Researcher: How does a small protein grip a site where greasy side chains lie among charges and exposed backbone? The target is the dehydratase FabZ from Sulfitobacter litoralis.

Target sequence: MAETYARADLDLIKKIIPHRDPFLMIDEVIEIDGYKSGVGIKNVRADDPILAGHFPDDPVFPGVLIIEAMGQTAGLVAGLGMRAYGSDGPVGRVALMTIDKVRLKHPVYGGDRLELHLQTLRGGPGARIWTFKGEAKVGSKTVCLAEFNGMHDTSQK

Starting 64-residue minibinder: GEVEYSSEQVNYRLEIEKIRIRLLKEGKMSPEAMEFLQKIKEALDEGDLEKAKLLFEEFYRIFN

Predicted complex (target, then binder):
């Protein structure tokens, strides 16, 4: 009987995806619906050294790191989904291959709570090809859109 | 103002940020490394992907 989760804290995230400090960009994933969707959370701290070197008068969170955070959220959702609904074989990971339809709409600042809404467009138990739609939000404002294409990779231990 | 990036632009810009983050966290960011990363970013801003690629190759030769 496989365990399902509606939420993943940092400890669970580290069990599912390989990313670590300083490259782990998400703090939590909430509203997880199997392999179908989830919302990654990044609390952008005002004292984050990532901000320090970009815009001294108005530091921003780099836009491509929003995209990275969405990708990590997709990996988490797919990883948990494969574990919950997959067969007895090696679970592996979904390796992101390409990122398309990227639109950076608004800056993200220190103090913002970044929500990374990921929806699986193609994928599921046994699928080799996965695609995701990502929408990053701060409050009601959409700050970034992207689509992610990946493949199930069982070569990792 | 909305900015659109190709997958290739995203990949190069992510590479810059991953390098910058690692150097900052390890206390290894030098003025020379910062200036070089800025040159790569400027090439990307200009859409000159060939120049950006050459600058990345040189950066890796100099700074690992």
């Amino acid at each position: 009987m496989a365990e399902t989760y509606a939420r993943a804290d940092l400890d669970l995230i580290k069990k599912i995806i390989p990313h670590r400090d300083p490259f782990l960009m998400i703090d939590e994933v909430i509203e997880i619906d199997g392999y179908k969707s989830g919302v990654g959370i990044k609390n952008v701290r005002a004292d984050d050294p990532i901000l320090a070197g970009h815009f001294p008068d108005d530091p921003v969170f780099p836009g491509v790191l929003i995209i990275e955070a969405m990708g990590q959220t997709a990996g988490l959702v797919a990883g948990l989904g494969m574990r919950a609904y997959g067969s007895d074989g090696p679970v592996g990971r979904v390796a992101l291959m390409t990122i398309d339809k990227v639109r950076l709409k608004h800056p993200v600042y220190g103090g913002d709570r970044l929500e990374l809404h990921l929806q699986t467009l193609r994928g599921g138990p046994g699928a080799r090809i996965w695609t995701f739609k990502g929408e990053a939000k701060v409050g009601s404002k959409t700050v970034c859109l992207a689509e992610f294409n990946g493949m199930h990779d069982t070569s990792q231990k | 103002g909305e900015v659109e990036y190709s997958s290739e632009q995203v990949n190069y810009r992510l590479e810059i940020e991953k390098i910058r983050i690692r150097l900052l966290k390890e206390g290894k960011m030098s003025p020379e490394a910062m200036e070089f990363l800025q040159k790569i970013k400027e090439a990307l801003d200009e859409g000159d992907l060939e120049k950006a690629k050459l600058l990345f190759e040189e950066f890796y030769r100099i700074f690992n």

Modeller: The binder's opening loop runs along target R103 to K105, and its first helix crosses target V64, L65 and F23. All structures and outcomes here are computed, with no experiment behind them.

Researcher: What does changing the binder by V3F+E17Q+R20L do to the interaction?

Modeller: It loosens the predicted interaction greatly, leaving no reliable pose. Binder E17 had rested on target P62 and L65, and R20 had hydrogen-bonded to target I50's backbone. Leucine's side chain cannot make that bond, which may contribute.

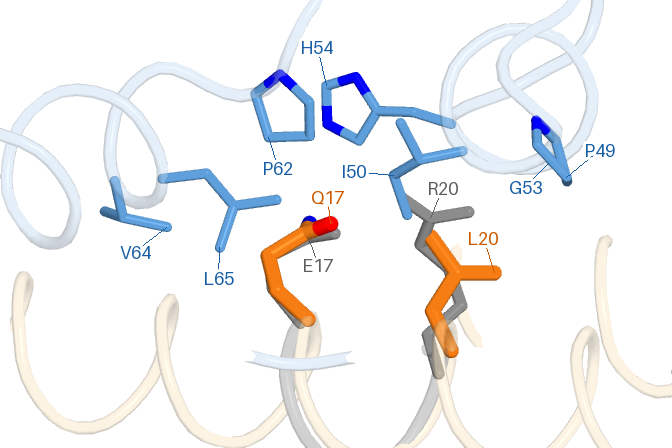
E17Q and R20L near target I50, P62 and L65, with old side chains gray, new ones orange and target residues blue. Throughout, dashed lines are the polar contacts of just the one model drawn; some don't hold up in repeat predictions, and the text doesn't count them.

Researcher: Does E2M+R22Q improve complementarity?

Modeller: No, predicted binding is about unchanged. Binder Q22 only grazes target F23, and M2 gives up the salt bridge to target R103. Binder E4 takes that bridge over, perhaps compensating.

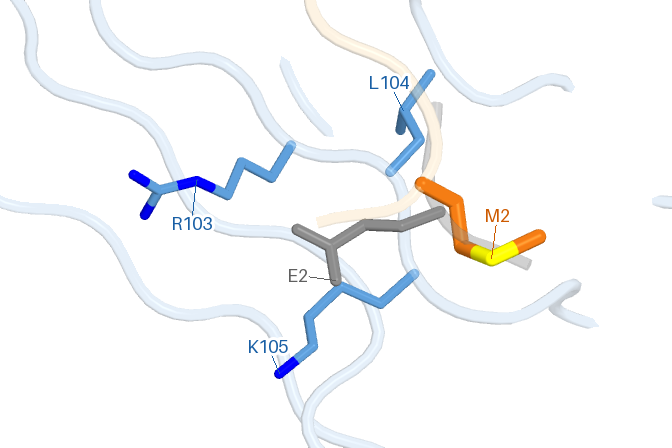
E2M beside target R103, L104 and K105.

Researcher: Is predicted binding better after R13A+E17F, or not?

Modeller: It's far worse, with no dependable placement. Alanine removes the long chain that lay against target V64, and phenylalanine may crowd target P62 and L65. Either could be responsible.

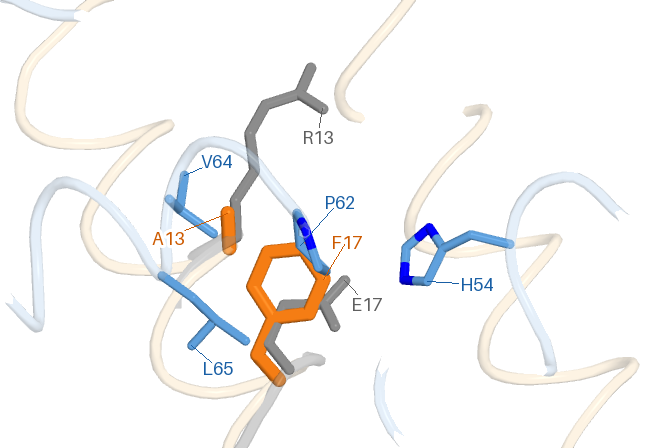
R13A and E17F, laid onto the earlier design's pose, near target P62, V64 and L65.

Researcher: Does E2D+E17N undermine what the best design so far does well?

Modeller: Yes, modelled binding weakens. Yet binder D2 pairs with both target R103 and K105, binder N17 keeps the old packing, and binder R20 gains contacts. The contacts don't explain this loss.

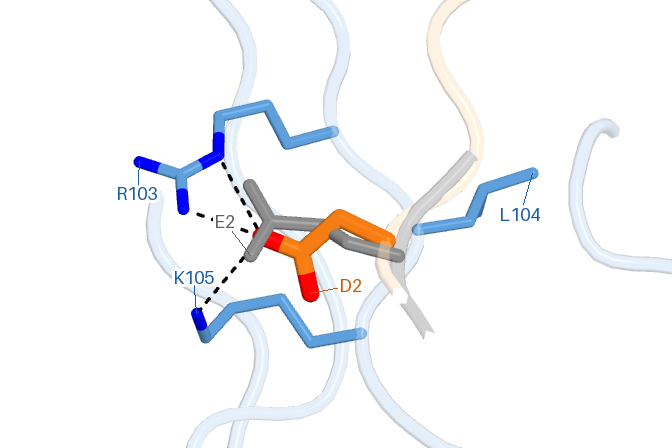
E2D beside target R103 and K105.

Researcher: Should I prioritize E2Q+V3W+R22Y?

Modeller: No, expected binding falls. Binder W3 adds packing against target L104, but binder Y22 leaves target F23 and binder Y5 slips off target V64. Those losses may outweigh the gain.

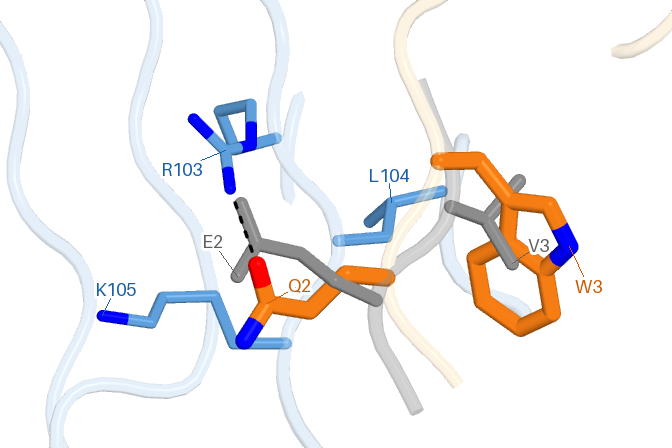
E2Q and V3W along target R103, L104 and K105.

Researcher: What is the net effect of Y5M+L14I+K41H?

Modeller: A large predicted loss. Binder M5 keeps target L104 but loses V64, although binder I14 now reaches it. Binder I21 also leaves target F23, while position 41 stays off the interface. Tyrosine's ring may span this patch better than methionine.

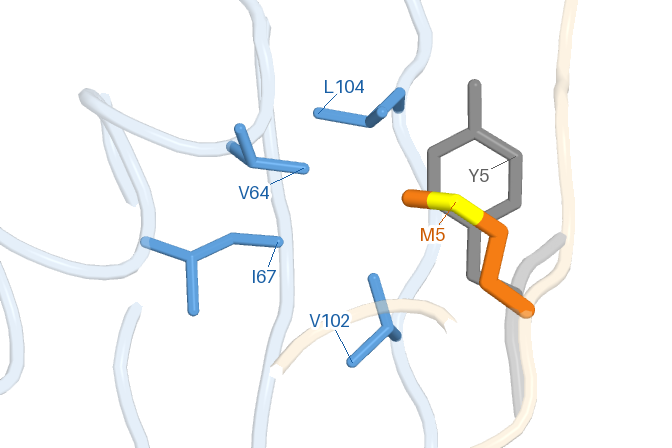
Y5M among target V64, V102 and L104.

Researcher: What does E4N+S7I+K25M do to the interaction?

Modeller: It loosens the modelled interaction sharply. Binder I7 lies against target T98 and I99 but cannot replace serine's hydrogen bond to the I99 backbone, a plausible cost. Binder N4 and M25 also leave target R103 and P22, respectively.

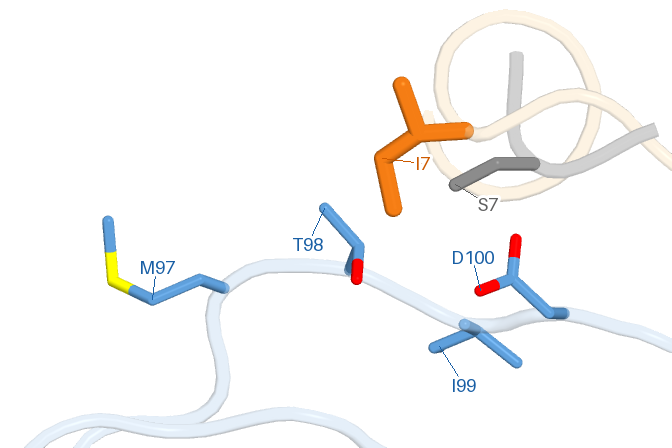
S7I next to target T98 and I99.

Researcher: Does R13L+L14Q+R22E improve the fit?

Modeller: No, predicted binding worsens greatly. Binder L13 and E22 keep the old contacts, and Q14 trades packing on target E68 for packing and a hydrogen bond at target V64. Contacts alone don't account for it; losing two positive charges near target D21 and E68 might.

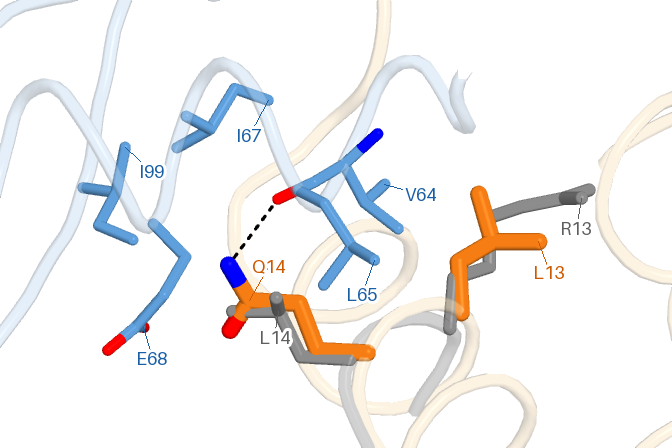
R13L and L14Q near target V64 and E68.

Researcher: Is computed binding better after E4D+K18N+K41R?

Modeller: It's much worse, and no convincing pose emerges. Binder E4 and K18 had leaned on target R103 and F23, respectively, and shorter side chains may not reach them.

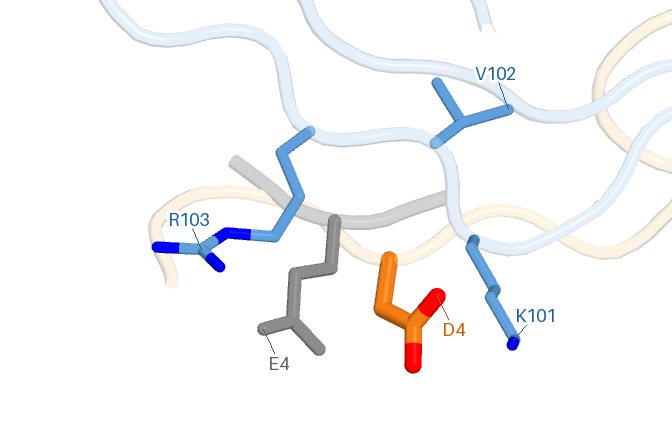
E4D beside target V102 and R103.

Researcher: Does L14F+R20K+K25N undermine the best design so far?

Modeller: Yes, severely: the prediction cannot place the binder with confidence. Phenylalanine may be too bulky where leucine met target E68, while the other changes put contacts with target I50 and P22 at risk.

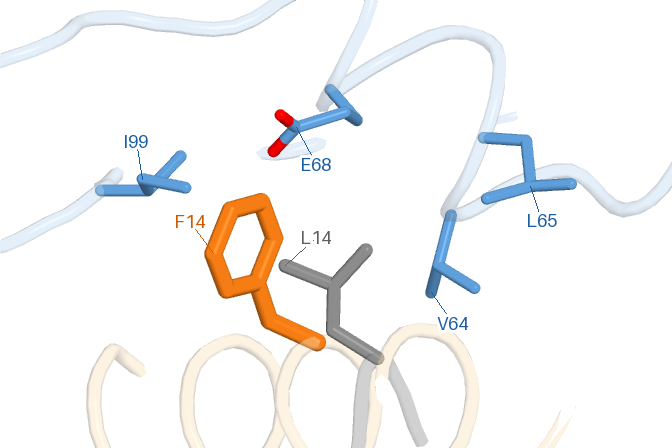
L14F near target V64, L65 and E68.

Researcher: Should I prioritize V3I+I16Y+M34K?

Modeller: Yes, predicted binding rises, and all three changes carry forward into the best design so far. Binder I3 keeps the backbone hydrogen bond with target L104, and binder positions 16 and 34 make no lasting target contact before or after. These contacts leave the gain unexplained.

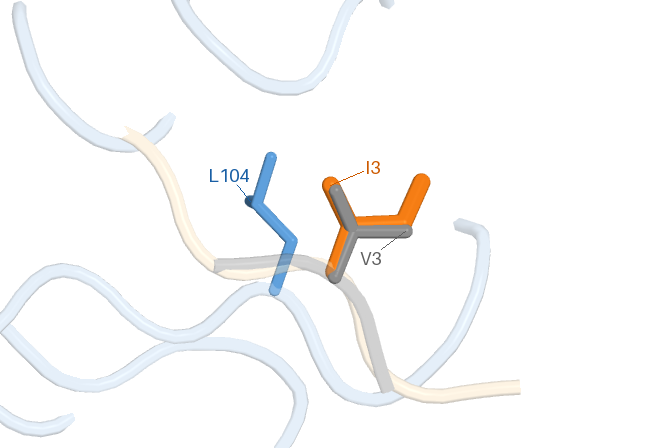
V3I beside target L104.

Researcher: What is the net effect of adding I3N+Y5V to that design?

Modeller: A net loss in modelled binding. Binder N3 loses the backbone bond to target L104. Binder V5 holds target V102 but, unlike tyrosine, misses V64 and L104. Binder E2 also releases target R103, suggesting a less well seated loop.

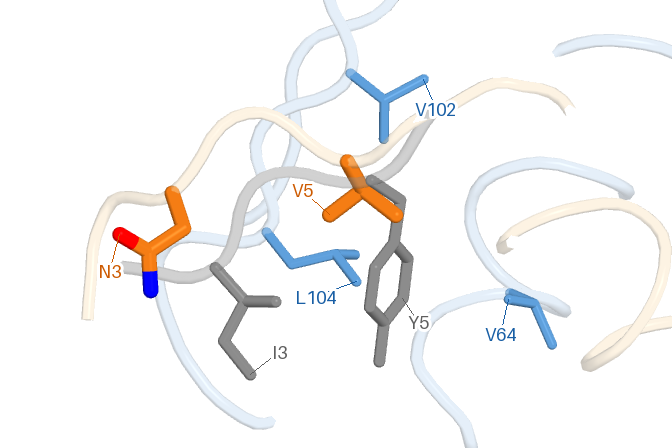
I3N and Y5V near target V64, V102 and L104.

Researcher: What does E4R+L14K+E46A do to the interaction?

Modeller: It is predicted to loosen it. Binder K14 gains a salt bridge with target E68, but binder R4 puts positive charge beside target R103. Binder E2 and V10 also lose packing on target K105 and V102, which the new bridge may not repay.

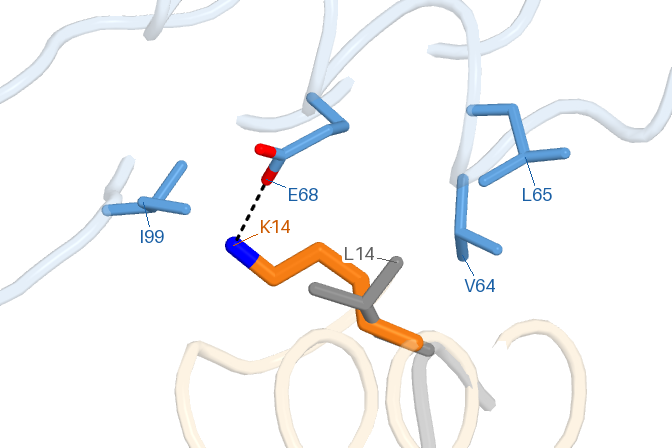
L14K near target V64 and E68.

Researcher: Does E2D+R13K+R20W improve complementarity?

Modeller: No, expected binding drops steeply, without a trustworthy pose. Binder R20 had hydrogen-bonded to the backbone of target I50 and A52, which tryptophan probably cannot reproduce. Binder K13 may also cover target V64 less well.

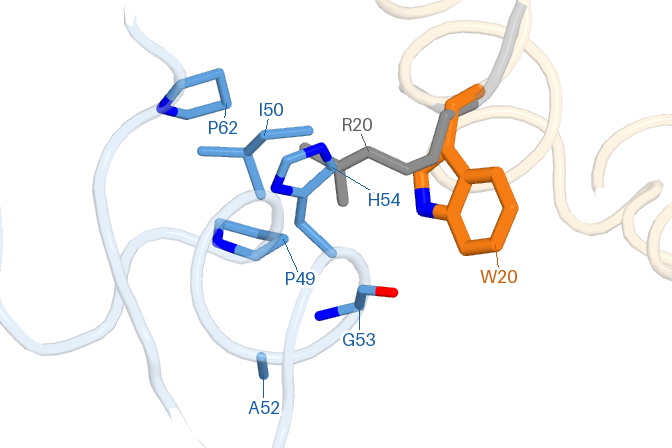
R20W beside target I50 and A52.

Researcher: Is predicted binding better after L14A+E17L+K25R, or not?

Modeller: It's far worse, with no settled placement. Alanine shrinks a side chain that only brushed the target. Leucine might seem suited to target P62 and L65, but its branching may fit there less well than glutamate's stem.

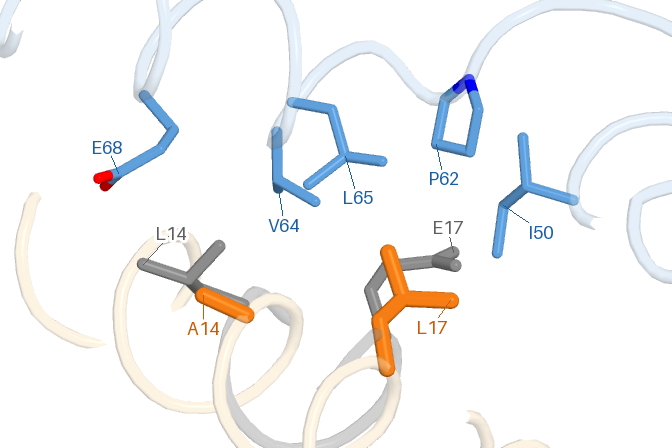
L14A and E17L near target P62, V64 and L65.

Researcher: Does E4F+R20K+L24E undermine the best design so far?

Modeller: Yes, computed binding declines. Binder F4 still meets target R103, and binder E24 gains a hydrogen bond to target H54. But binder K20 rests on target F55, giving up arginine's bonds to target I50 and A52, apparently a poor trade.

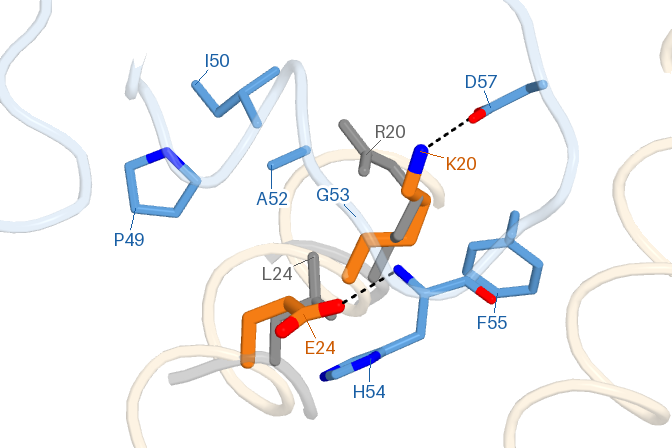
R20K and L24E near target I50, H54 and F55.

Researcher: Should I prioritize E4R+K18F?

Modeller: Yes, predicted binding rises, and both changes are kept. Binder F18 retains lysine's contact with target F23 and also reaches target E68, while binder I21 gains target L65. Binder R4 again faces the like charge of target R103, so aromatic packing seems the likelier benefit, though neither change appears alone.

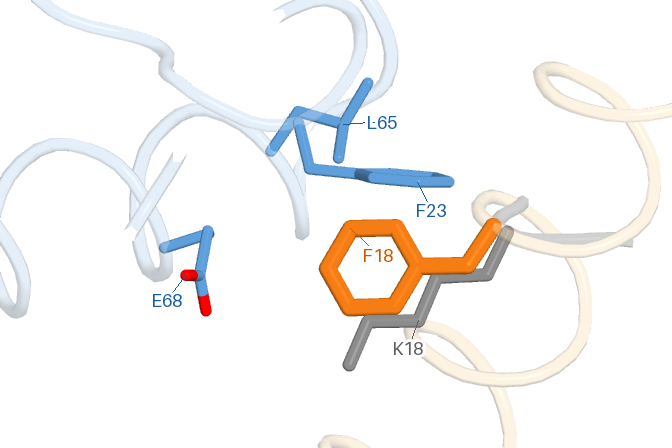
K18F among target F23, L65 and E68.

Researcher: Which design is best overall?

Modeller: The predictions favor the starting binder with V3I+E4R+I16Y+K18F+M34K, whose interface is modelled with confidence.

Final sequence: GEIRYSSEQVNYRLEYEFIRIRLLKEGKMSPEAKEFLQKIKEALDEGDLEKAKLLFEEFYRIFN

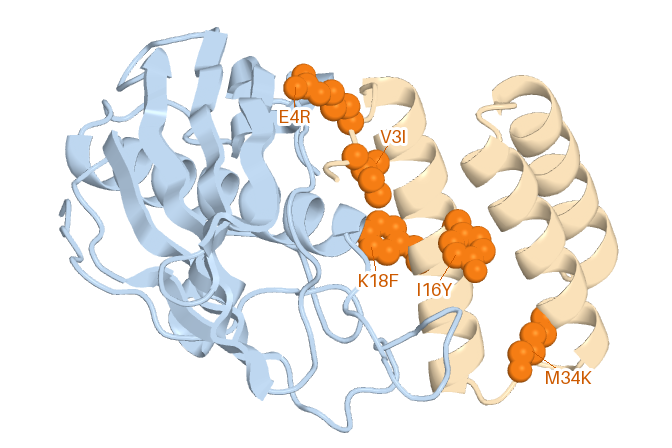
The whole final complex, with the target pale blue, the binder pale orange and side chains differing from the start as orange spheres.

Researcher: What does this target want from a binder?

Modeller: Changes always come in groups here, so single-position preferences are inferences. In the binder's opening stretch, the predictions favor valine or isoleucine at 3, backbone-paired with target L104; tyrosine at 5, spanning target V64, V102 and L104; and a small hydrogen-bonding serine at 7 for target I99's backbone.

Further along, they favor binder R13 and L14 against target V64, binder E17 over target P62 and L65, and binder R20 bonding to target I50's backbone. Around target P22 and F23, they favor the binder's aromatic F18, aliphatic I21 and long K25, which also pairs with target D21. Binder V10 and I21 supply hydrophobic packing but are never varied.

The predictions argue against replacing binder Y5, S7, R13, L14, E17, R20 or K25, since every variant that does so fares worse. They also discourage chasing a new salt bridge or greasy contact at the expense of existing packing and backbone hydrogen bonds.